Substitutions in a minibinder against ATP phosphoribosyltransferase

Our target was ATP phosphoribosyltransferase from Actinomycetota, the enzyme that catalyses the first step of histidine biosynthesis.

The target sequence, possibly a single domain, was: MLIMGDPLAKDTCSTESQQQSNHPTSRLKIAVPKGALYPQSVELLAKAGLDVRGLDDPGRQLVFYNEGVEFYIVRPTDVPVFVSYGGVDCAICGKDTLVEAALEVVELVDLGFGACRFVVAEPAQSTGAAEDAYRRLGILRIATKYPHITKKYYDREGVQVEIVKMHGNIELAPLCGMAERIVDITATGTTLRENNLVIVDEVLQSTARFIGNPASVRIDARVRELAEELAIWA

The starting minibinder, 76 residues long, was: GIEDLLAALQFTDDEAEAKKLLKEIKDELAKGGKDDPELRAEIQADLDDARNQERFFPDDPQAYKAAVDDAEKALN

The two are predicted to dock like this:
Amino acid sequence: MLIMGDPLAKDTCSTESQQQSNHPTSRLKIAVPKGALYPQSVELLAKAGLDVRGLDDPGRQLVFYNEGVEFYIVRPTDVPVFVSYGGVDCAICGKDTLVEAALEVVELVDLGFGACRFVVAEPAQSTGAAEDAYRRLGILRIATKYPHITKKYYDREGVQVEIVKMHGNIELAPLCGMAERIVDITATGTTLRENNLVIVDEVLQSTARFIGNPASVRIDARVRELAEELAIWA
Amino acid sequence: GIEDLLAALQFTDDEAEAKKLLKEIKDELAKGGKDDPELRAEIQADLDDARNQERFFPDDPQAYKAAVDDAEKALN
């Protein structure tokens, strides 16, 4: 890429057959998430000096071949797949999505935007019941839509859990005797309180992260250089 | 058109705007004319993506979920 005097440009524009494994000859491939993370993702990529032409109004276009860079606009939940399988070199992705996907990627920068919060909750009338059940049975049942986030939290806490994966109405699981606690997203706790649930712990505060394909991070210096630039503007 | 509304929904980080767009999408779908199976599948995929965004809209996630549910009912 010639535009910025970027050291990477001298190798990314080469059309010759002479290549080394650590000198890329093509555009850097970046996945950008659709949805709520998209506007600030594009803003940070622009501040980092990338050619984001067209990304301000993409319409229905999913791929942009810009100067030195290819952008792929993808569903947020697919971003870890694109990165892990080498479809792109790097990407922006929510931490919650990374944990839930449980795929092998390298997390390089906390970008500090797109915050969301996950909590543990239990019935207000059942104070101590979860601890009693755990003491008696050696396992705690947790209802959630987010099995990998939940499992990772309790592994870190040293607590054996049985995950009751549900797609919705997880507030009902303790009432029906299916679980002692739930893990879910909350804003103010109002919905939890209306269902007689109280917050007993915070599982995860998630922000957007810059992530890389493990091989690309090792081989393509442009990935780490972009990480350094994004860290300045984050 | 419905395509423009769905596109706007895919690129907003504003909870109030997202809910407003979902209501507009619901109203547009209620007018009918979405019998093409490929179009219906594309709209359903976009609504699935919208449902997955609830974790970024902490002010009233139940209202957001309900807005997505309402649009989905109008599609089906």
């Amino acid at each position: 890429m010639l535009i910025m005097g970027d050291p990477l440009a001298k190798d990314t524009c080469s059309t010759e057959s002479q290549q080394q494994s650590n000198h890329p000859t093509s555009r850097l491939k970046i996945a950008v998430p659709k949805g709520a993370l998209y506007p600030q993702s594009v803003e940070l990529l622009a501040k980092a000096g990338l050619d984001v032409r067209g990304l301000d109004d993409p319409g229905r276009q999913l791929v942009f071949y810009n100067e030195g860079v290819e952008f792929y606009i993808v569903r947020p939940t697919d971003v870890p797949v694109f990165v892990s399988y080498g479809g792109v070199d790097c990407a922006i992705c929510g931490k919650d999505t990374l944990v839930e996907a449980a795929l092998e990627v390298v997390e390089l920068v906390d970008l500090g935007f797109g915050a969301c919060r996950f909590v543990v909750a239990e019935p207000a009338q059942s104070t101590g019941a979860a601890e009693d059940a755990y003491r008696r049975l050696g396992i705690l049942r947790i209802a959630t839509k987010y099995p990998h986030i939940t499992k990772k939290y309790y592994d870190r806490e040293g607590v054996q859990v049985e995950i009751v994966k549900m797609h919705g109405n997880i507030e009902l699981a303790p009432l029906c005797g299916m679980a002692e606690r739930i893990v879910d997203i909350t804003a103010t706790g109002t919905t939890l309180r209306e269902n007689n649930l109280v917050i007993v712990d915070e599982v995860l505060q998630s922000t957007a992260r810059f992530i890389g394909n493990p091989a690309s991070v090792r081989i393509d210096a442009r990935v780490r250089e972009l990480a350094e630039e994004l860290a300045i503007w984050a | 058109g419905i395509e423009d509304l769905l596109a706007a929904l895919q690129f907003t980080d504003d909870e109030a705007e997202a809910k407003k767009l979902l209501k507009e999408i619901k109203d547009e779908l209620a007018k009918g004319g979405k019998d093409d199976p490929e179009l219906r599948a594309e709209i359903q995929a976009d609504l699935d993506d919208a449902r997955n965004q609830e974790r970024f809209f902490p002010d009233d996630p139940q209202a957001y979920k309900a807005a997505v549910d309402d649009a989905e009912k109008a599609l089906n």

The site consisted largely of target loops and helices. It included the stretch from Lys34 to Pro39, the basic Arg60 and Arg75, and a region where acidic Asp96 lay near Cys116 and Ile185. All the structures and binding effects that follow were predicted by a model, and none was measured. Each variant was made from the baseline, the best design up to that point, and compared with it.

1. We began with isoleucine in place of Glu54, a residue in the binder's third helix that formed a salt bridge with target Lys145. Given this substitution, the binder was predicted to bind about as well as before, and the baseline stayed. Ile54 made no lasting contact, which suggested that the salt bridge had contributed little.

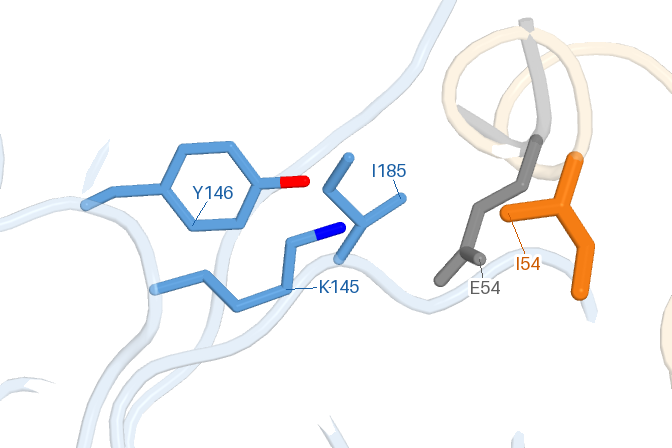
Isoleucine in place of binder Glu54 near target Lys145, Tyr146 and Ile185, with the old side chain gray, the new one orange and target residues blue. Each close-up shows one of several predicted models, with close polar atoms joined by dashes; the text follows the consensus of the predictions, so the two can differ.

2. Next came serine in place of Ala7 and methionine in place of Phe56. In the first helix, Ala7 grazed target Gly59, while in the third, Phe56 rested against target Ala36 and Leu37. Predicted binding deteriorated sharply versus the baseline. The binder could not be placed reliably. Flexible methionine may have been a poor stand-in for a flat ring, although the two substitutions were not separated.

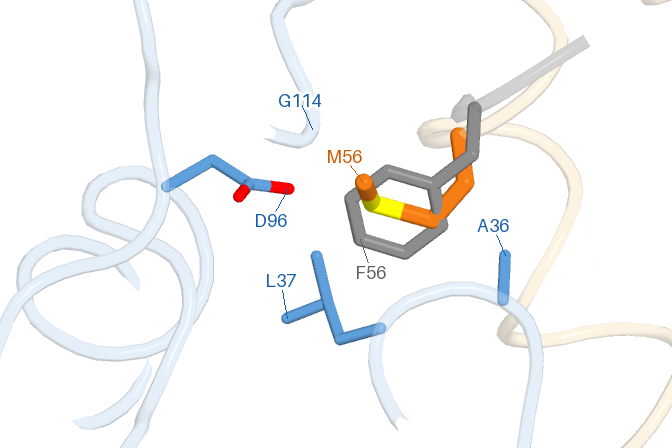
Methionine in place of binder Phe56, with target Ala36, Leu37, Asp96 and Gly114.

3. This variant had proline in place of Asp49, a third-helix residue that lay against target Arg75 and formed a salt bridge with it. Where that change was made, computed affinity fell steeply. No dependable binding position emerged. Proline removed the charge and, lacking a backbone amide hydrogen, probably disturbed the helix too.

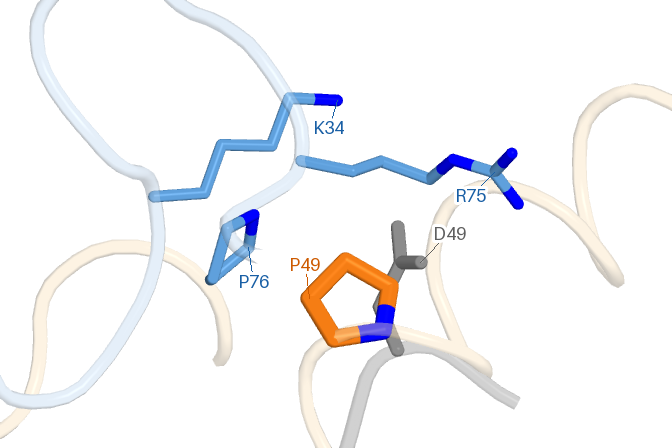
Proline in place of binder Asp49, with target Lys34, Arg75 and Pro76.

4. Lysine in place of Glu54 came with histidine in place of Phe56. The glutamate had paired with target Lys145, and the phenyl ring had covered target Ala36 and Leu37. Given both, the binder was expected to bind far worse. Its placement was uncertain. Repulsion from Lys145, a more polar ring on a nonpolar patch, or both could have been responsible.

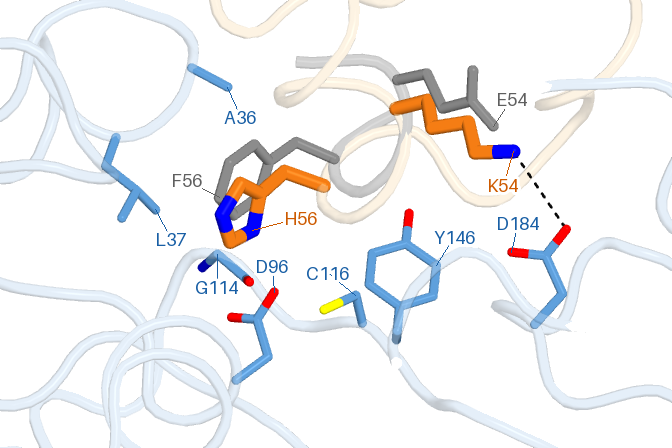
Histidine and lysine in place of binder Phe56 and Glu54, with target residues including Ala36, Leu37, Asp96 and Tyr146.

5. Here we had tyrosine in place of Gln10 and threonine in place of Phe56. Gln10, in the first helix, shared a backbone-to-backbone hydrogen bond with target Gly35, just beside the target Ala36 and Leu37 that Phe56 touched. Modelled binding deteriorated greatly against the baseline. There was no trustworthy complex to inspect, but threonine may have been too small, or tyrosine too bulky.

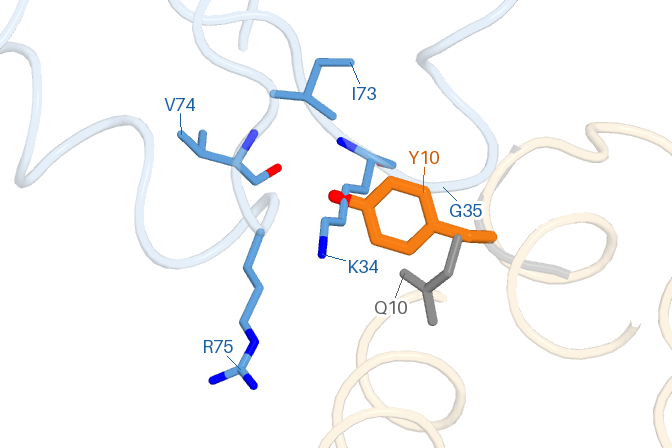
Tyrosine in place of binder Gln10, overlaid on the earlier design's pose, with target Lys34, Gly35, Ile73, Val74 and Arg75.

6. The binder then received tyrosine in place of both Gln53 and Phe56. Gln53, in the third helix, touched target Gly35 and hydrogen-bonded to the backbone of target Ala36, while Phe56 met Ala36 and Leu37. Where both were replaced, predicted affinity dropped. Tyr53 lay against target Lys34, Gly35 and Pro76 without that hydrogen bond. Tyr56 kept the old ring's partners, reached Pro76 and hydrogen-bonded to target Thr97. Losing the backbone bond may have outweighed these additions, though neither substitution could be blamed alone.

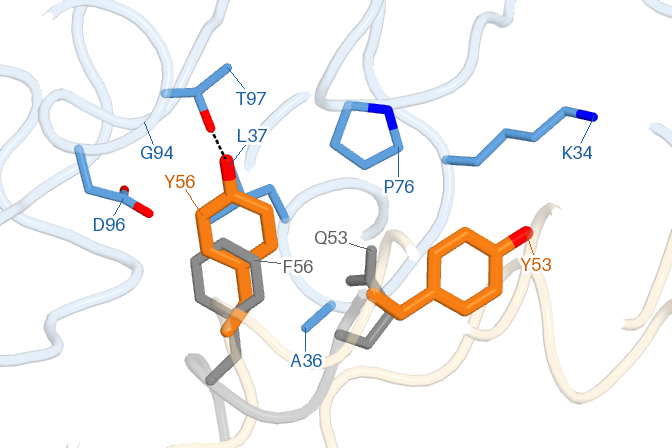
Tyrosines in place of binder Gln53 and Phe56, with target residues including Lys34, Ala36, Leu37, Pro76 and Thr97.

7. In the fourth helix, alanine went in place of Pro61, which had no persistent contact with the target. Given alanine, the binder was predicted to bind much the same, so the baseline kept proline. Ala61 did not engage the target either, which probably explained the indifference.

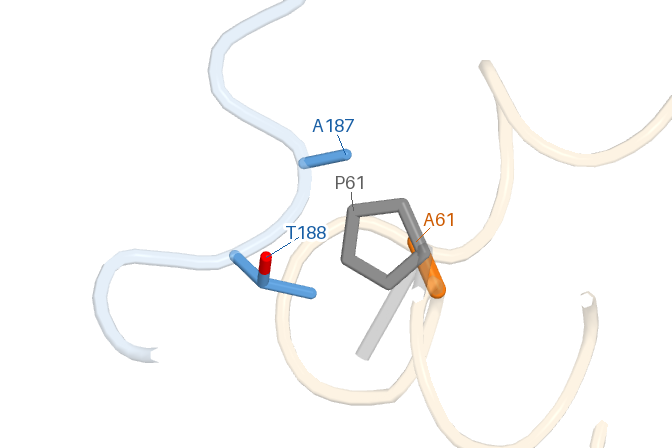
Alanine in place of binder Pro61, with target Ala187 and Thr188.

8. Next was leucine in place of Arg55. From the third helix, this arginine lay against target Asp96, Cys116 and Ile185, with a salt bridge to Asp96 and a hydrogen bond to target Thr97. Computed binding deteriorated severely versus the baseline. No reliable arrangement was found. Leucine kept some hydrocarbon surface but presumably lacked the necessary reach and positive charge.

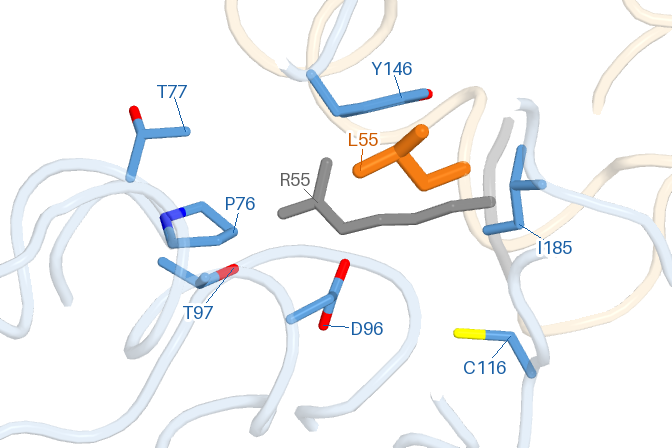
Leucine in place of binder Arg55, with target residues including Asp96, Thr97, Cys116 and Ile185.

9. This variant carried tryptophan in place of Phe56, the ring on target Ala36 and Leu37. Where this substitution was made, modelled affinity declined. The binder's position became uncertain. Being aromatic was apparently not enough, and the double ring may have been too large for the space.

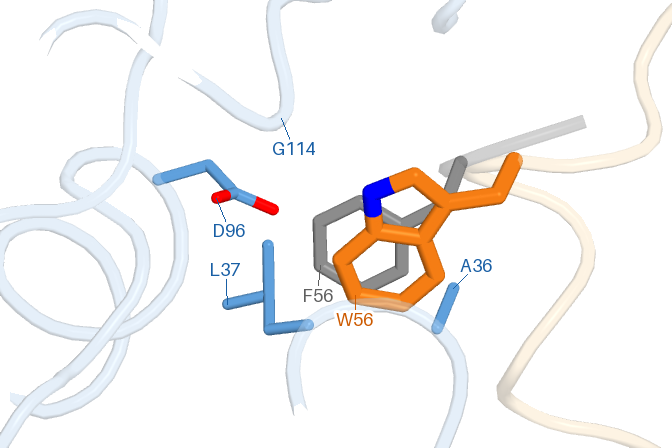
Tryptophan in place of binder Phe56, with target Ala36, Leu37, Asp96 and Gly114.

10. Then came isoleucine in place of Thr12, a binder loop residue that only brushed target Gly35 and Ala36. Given isoleucine, the binder was expected to bind worse. It had no well-defined placement, and such faint original contacts did not explain the loss.

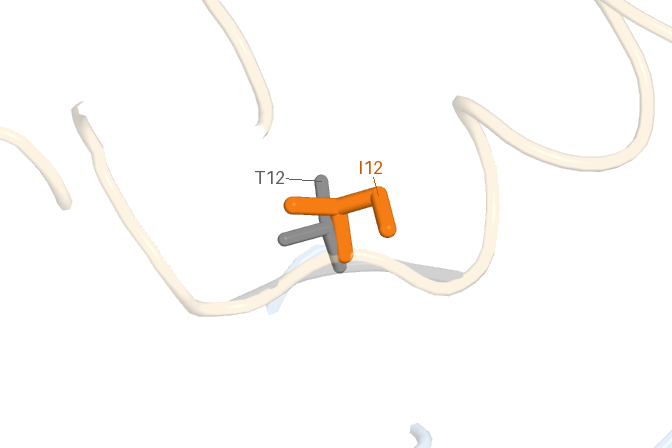
Isoleucine in place of binder Thr12, with no target residue close enough to be drawn.

11. Asparagine in place of Gln10 came with aspartate in place of Gln53. The glutamines had hydrogen-bonded to the target backbone at Gly35 and Ala36, respectively. Predicted binding improved over the baseline, and both substitutions were carried forward. Both hydrogen bonds survived, Asn10 added packing against target Lys34, and Asp53 lay against Ala36 as well as Gly35. Elsewhere, binder Asp46 gained a salt bridge to target Lys34. Shorter side chains may have let this target loop settle closer, but the credit belonged to the pair.

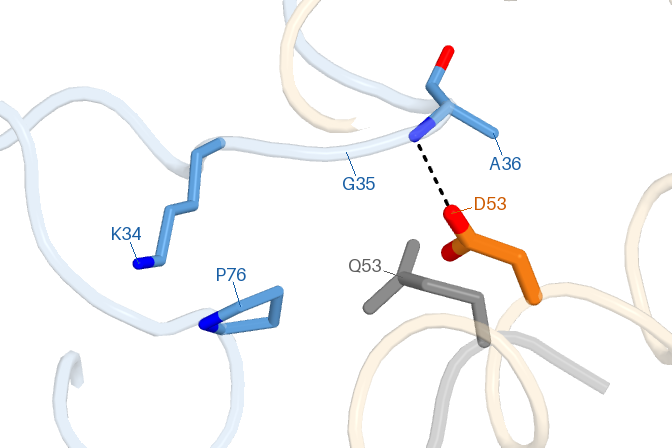
Aspartate in place of binder Gln53, with target Lys34, Gly35, Ala36 and Pro76.

12. The new baseline received leucine in place of Asn10 and isoleucine in place of Phe56. Asn10 had engaged target Lys34 and Gly35, and Phe56 now touched target Gly114 along with Ala36 and Leu37. Where both changes were made, computed affinity plunged. No convincing complex formed in the model. Branched aliphatic side chains may have failed to replace the polar amide, the flat ring, or both.

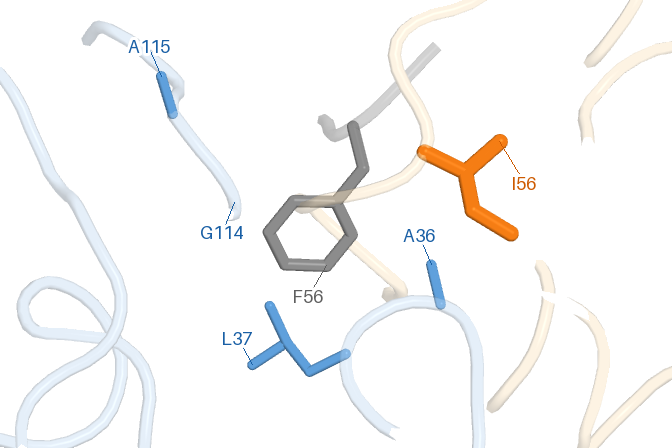
Isoleucine in place of binder Phe56, overlaid on the earlier design's pose, with target Ala36, Leu37, Gly114 and Ala115.

13. Next we had aspartate in place of Ala45 and glycine in place of the binder's Pro58. Ala45, in the third helix, skimmed target Arg75, and the proline, in the following loop, rested on target Ala187. Given this pair, the binder was predicted to bind far worse. Its position was unresolved. Glycine may have loosened the loop, or aspartate may have weakened an already acidic helix.

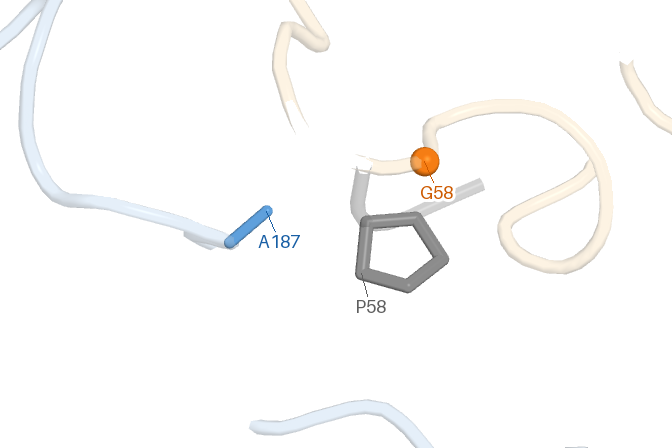
Glycine in place of binder Pro58, overlaid on the earlier design's pose, with target Ala187.

14. This variant put phenylalanine in place of Arg55, which paired with target Asp96 and lay along target Cys116 and Ile185. Modelled binding deteriorated sharply versus the baseline. The binder could not be positioned with confidence. As with leucine, nonpolar bulk seemed unable to make up for the salt bridge.

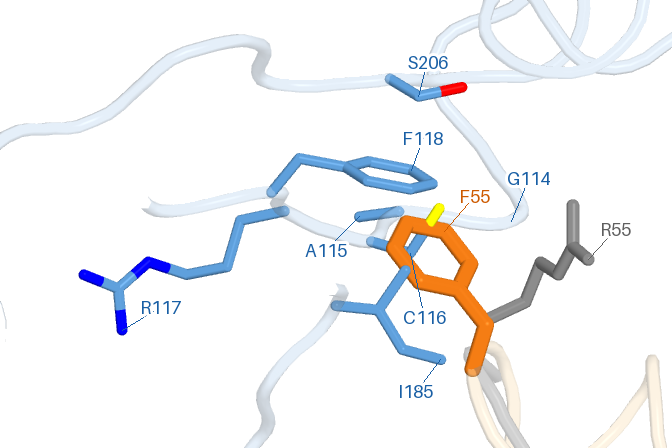
Phenylalanine in place of binder Arg55, overlaid on the earlier design's pose, with target residues including Cys116, Phe118 and Ile185.

15. Glutamate in place of Arg55, the partner of target Asp96, came with leucine in place of Phe57, a binder loop residue resting on target Ala36. Where both were made, predicted affinity fell far below the baseline. No reliable contacts could be read. An acid facing Asp96 would probably have been repelled, although losing the Phe57 ring may also have mattered.

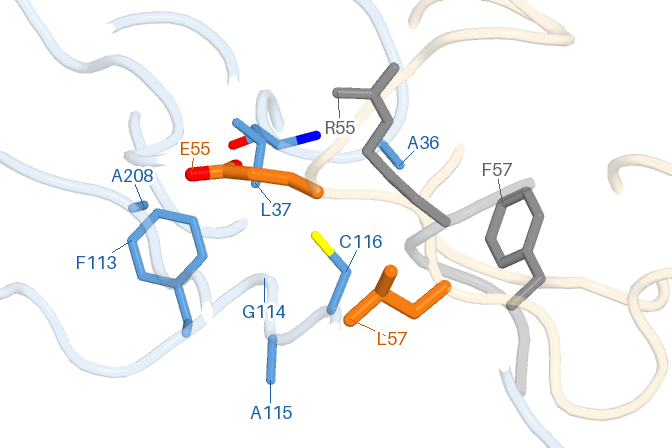
Glutamate and leucine in place of binder Arg55 and Phe57, overlaid on the earlier design's pose, with target residues including Ala36, Leu37 and Cys116.

16. Then came tyrosine in place of Phe56, which sat against target Ala36, Leu37 and Gly114. Given this substitution, the binder was expected to bind better, and the variant became the baseline. Tyr56 kept the same partners. Binder Gln62 gained a hydrogen bond to target Glu194, while binder Arg55 lost its packing against target Asp96 but kept the salt bridge. The six-membered ring probably preserved the fit, though its own contacts did not explain the gain. The loss in variant 6 may therefore have reflected Tyr53 or the different surrounding sequence.

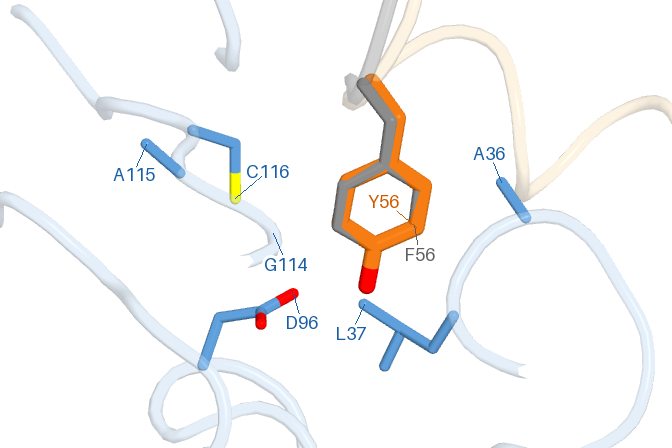
Tyrosine in place of binder Phe56, with target residues including Ala36, Leu37, Asp96 and Gly114.

17. In the first helix, threonine went in place of Phe11, which leaned on the target's Tyr38 and Pro58. Computed binding improved over the baseline, and threonine was kept. Thr11 touched the same target residues, so a large ring appeared unnecessary here. The unchanged contacts left the reason for the improvement open.

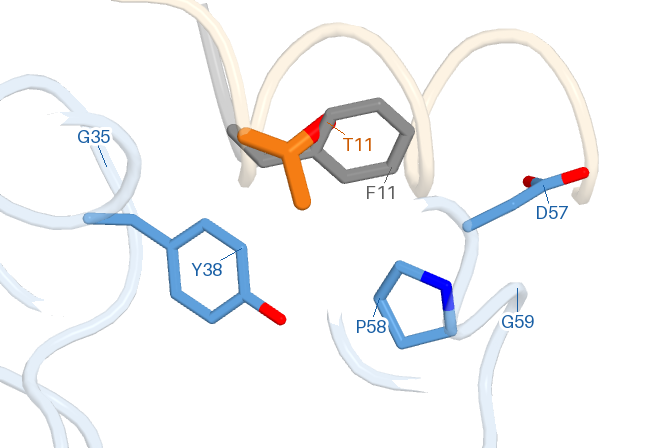
Threonine in place of binder Phe11, with target Gly35, Tyr38, Asp57, Pro58 and Gly59.

The best design overall was variant 17, which carried Asn10, Thr11, Asp53 and Tyr56. It was predicted to bind far better than the starting design, and its interface was modelled with confidence.

Its sequence was: GIEDLLAALNTTDDEAEAKKLLKEIKDELAKGGKDDPELRAEIQADLDDARNDERYFPDDPQAYKAAVDDAEKALN

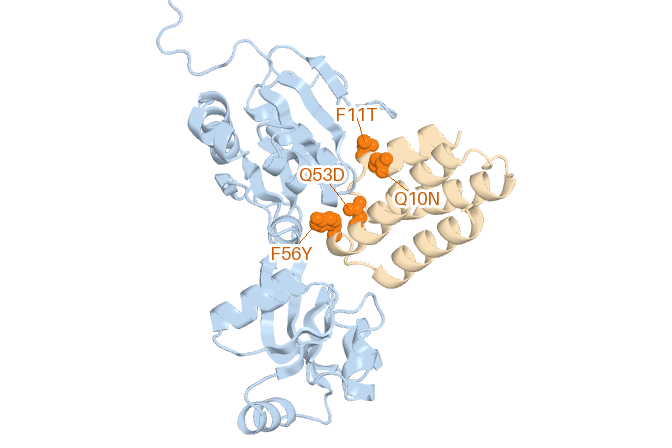
The whole final complex, with the target pale blue, the binder pale orange and the side chains that differed from the start as orange spheres.

So what did this target want from a binder? The predictions favored an interface carried by the third helix. They favored arginine at binder position 55, pairing with target Asp96 and lying along Cys116 and Ile185, and a six-membered aromatic ring at 56, ultimately tyrosine, against target Ala36, Leu37 and Gly114. The short, polar Asn10 and Asp53 were favored as a pair, holding the target backbone at Gly35 and Ala36, and threonine was preferred to phenylalanine at binder position 11. The binder's acidic Glu42, Asp46 and Asp49 complemented the basic patch of target Lys34, Arg60 and Arg75, although their charges were never tested in isolation.

The predictions tolerated isoleucine at binder position 54 and alanine at 61. They argued against nonpolar residues at 55, tryptophan at 56, proline at 49 and isoleucine at 12. With less certainty, because these came in pairs, they also argued against an acid at 55, tyrosine at 53, glycine at 58, larger residues at 10, and histidine or a nonaromatic side chain at 56.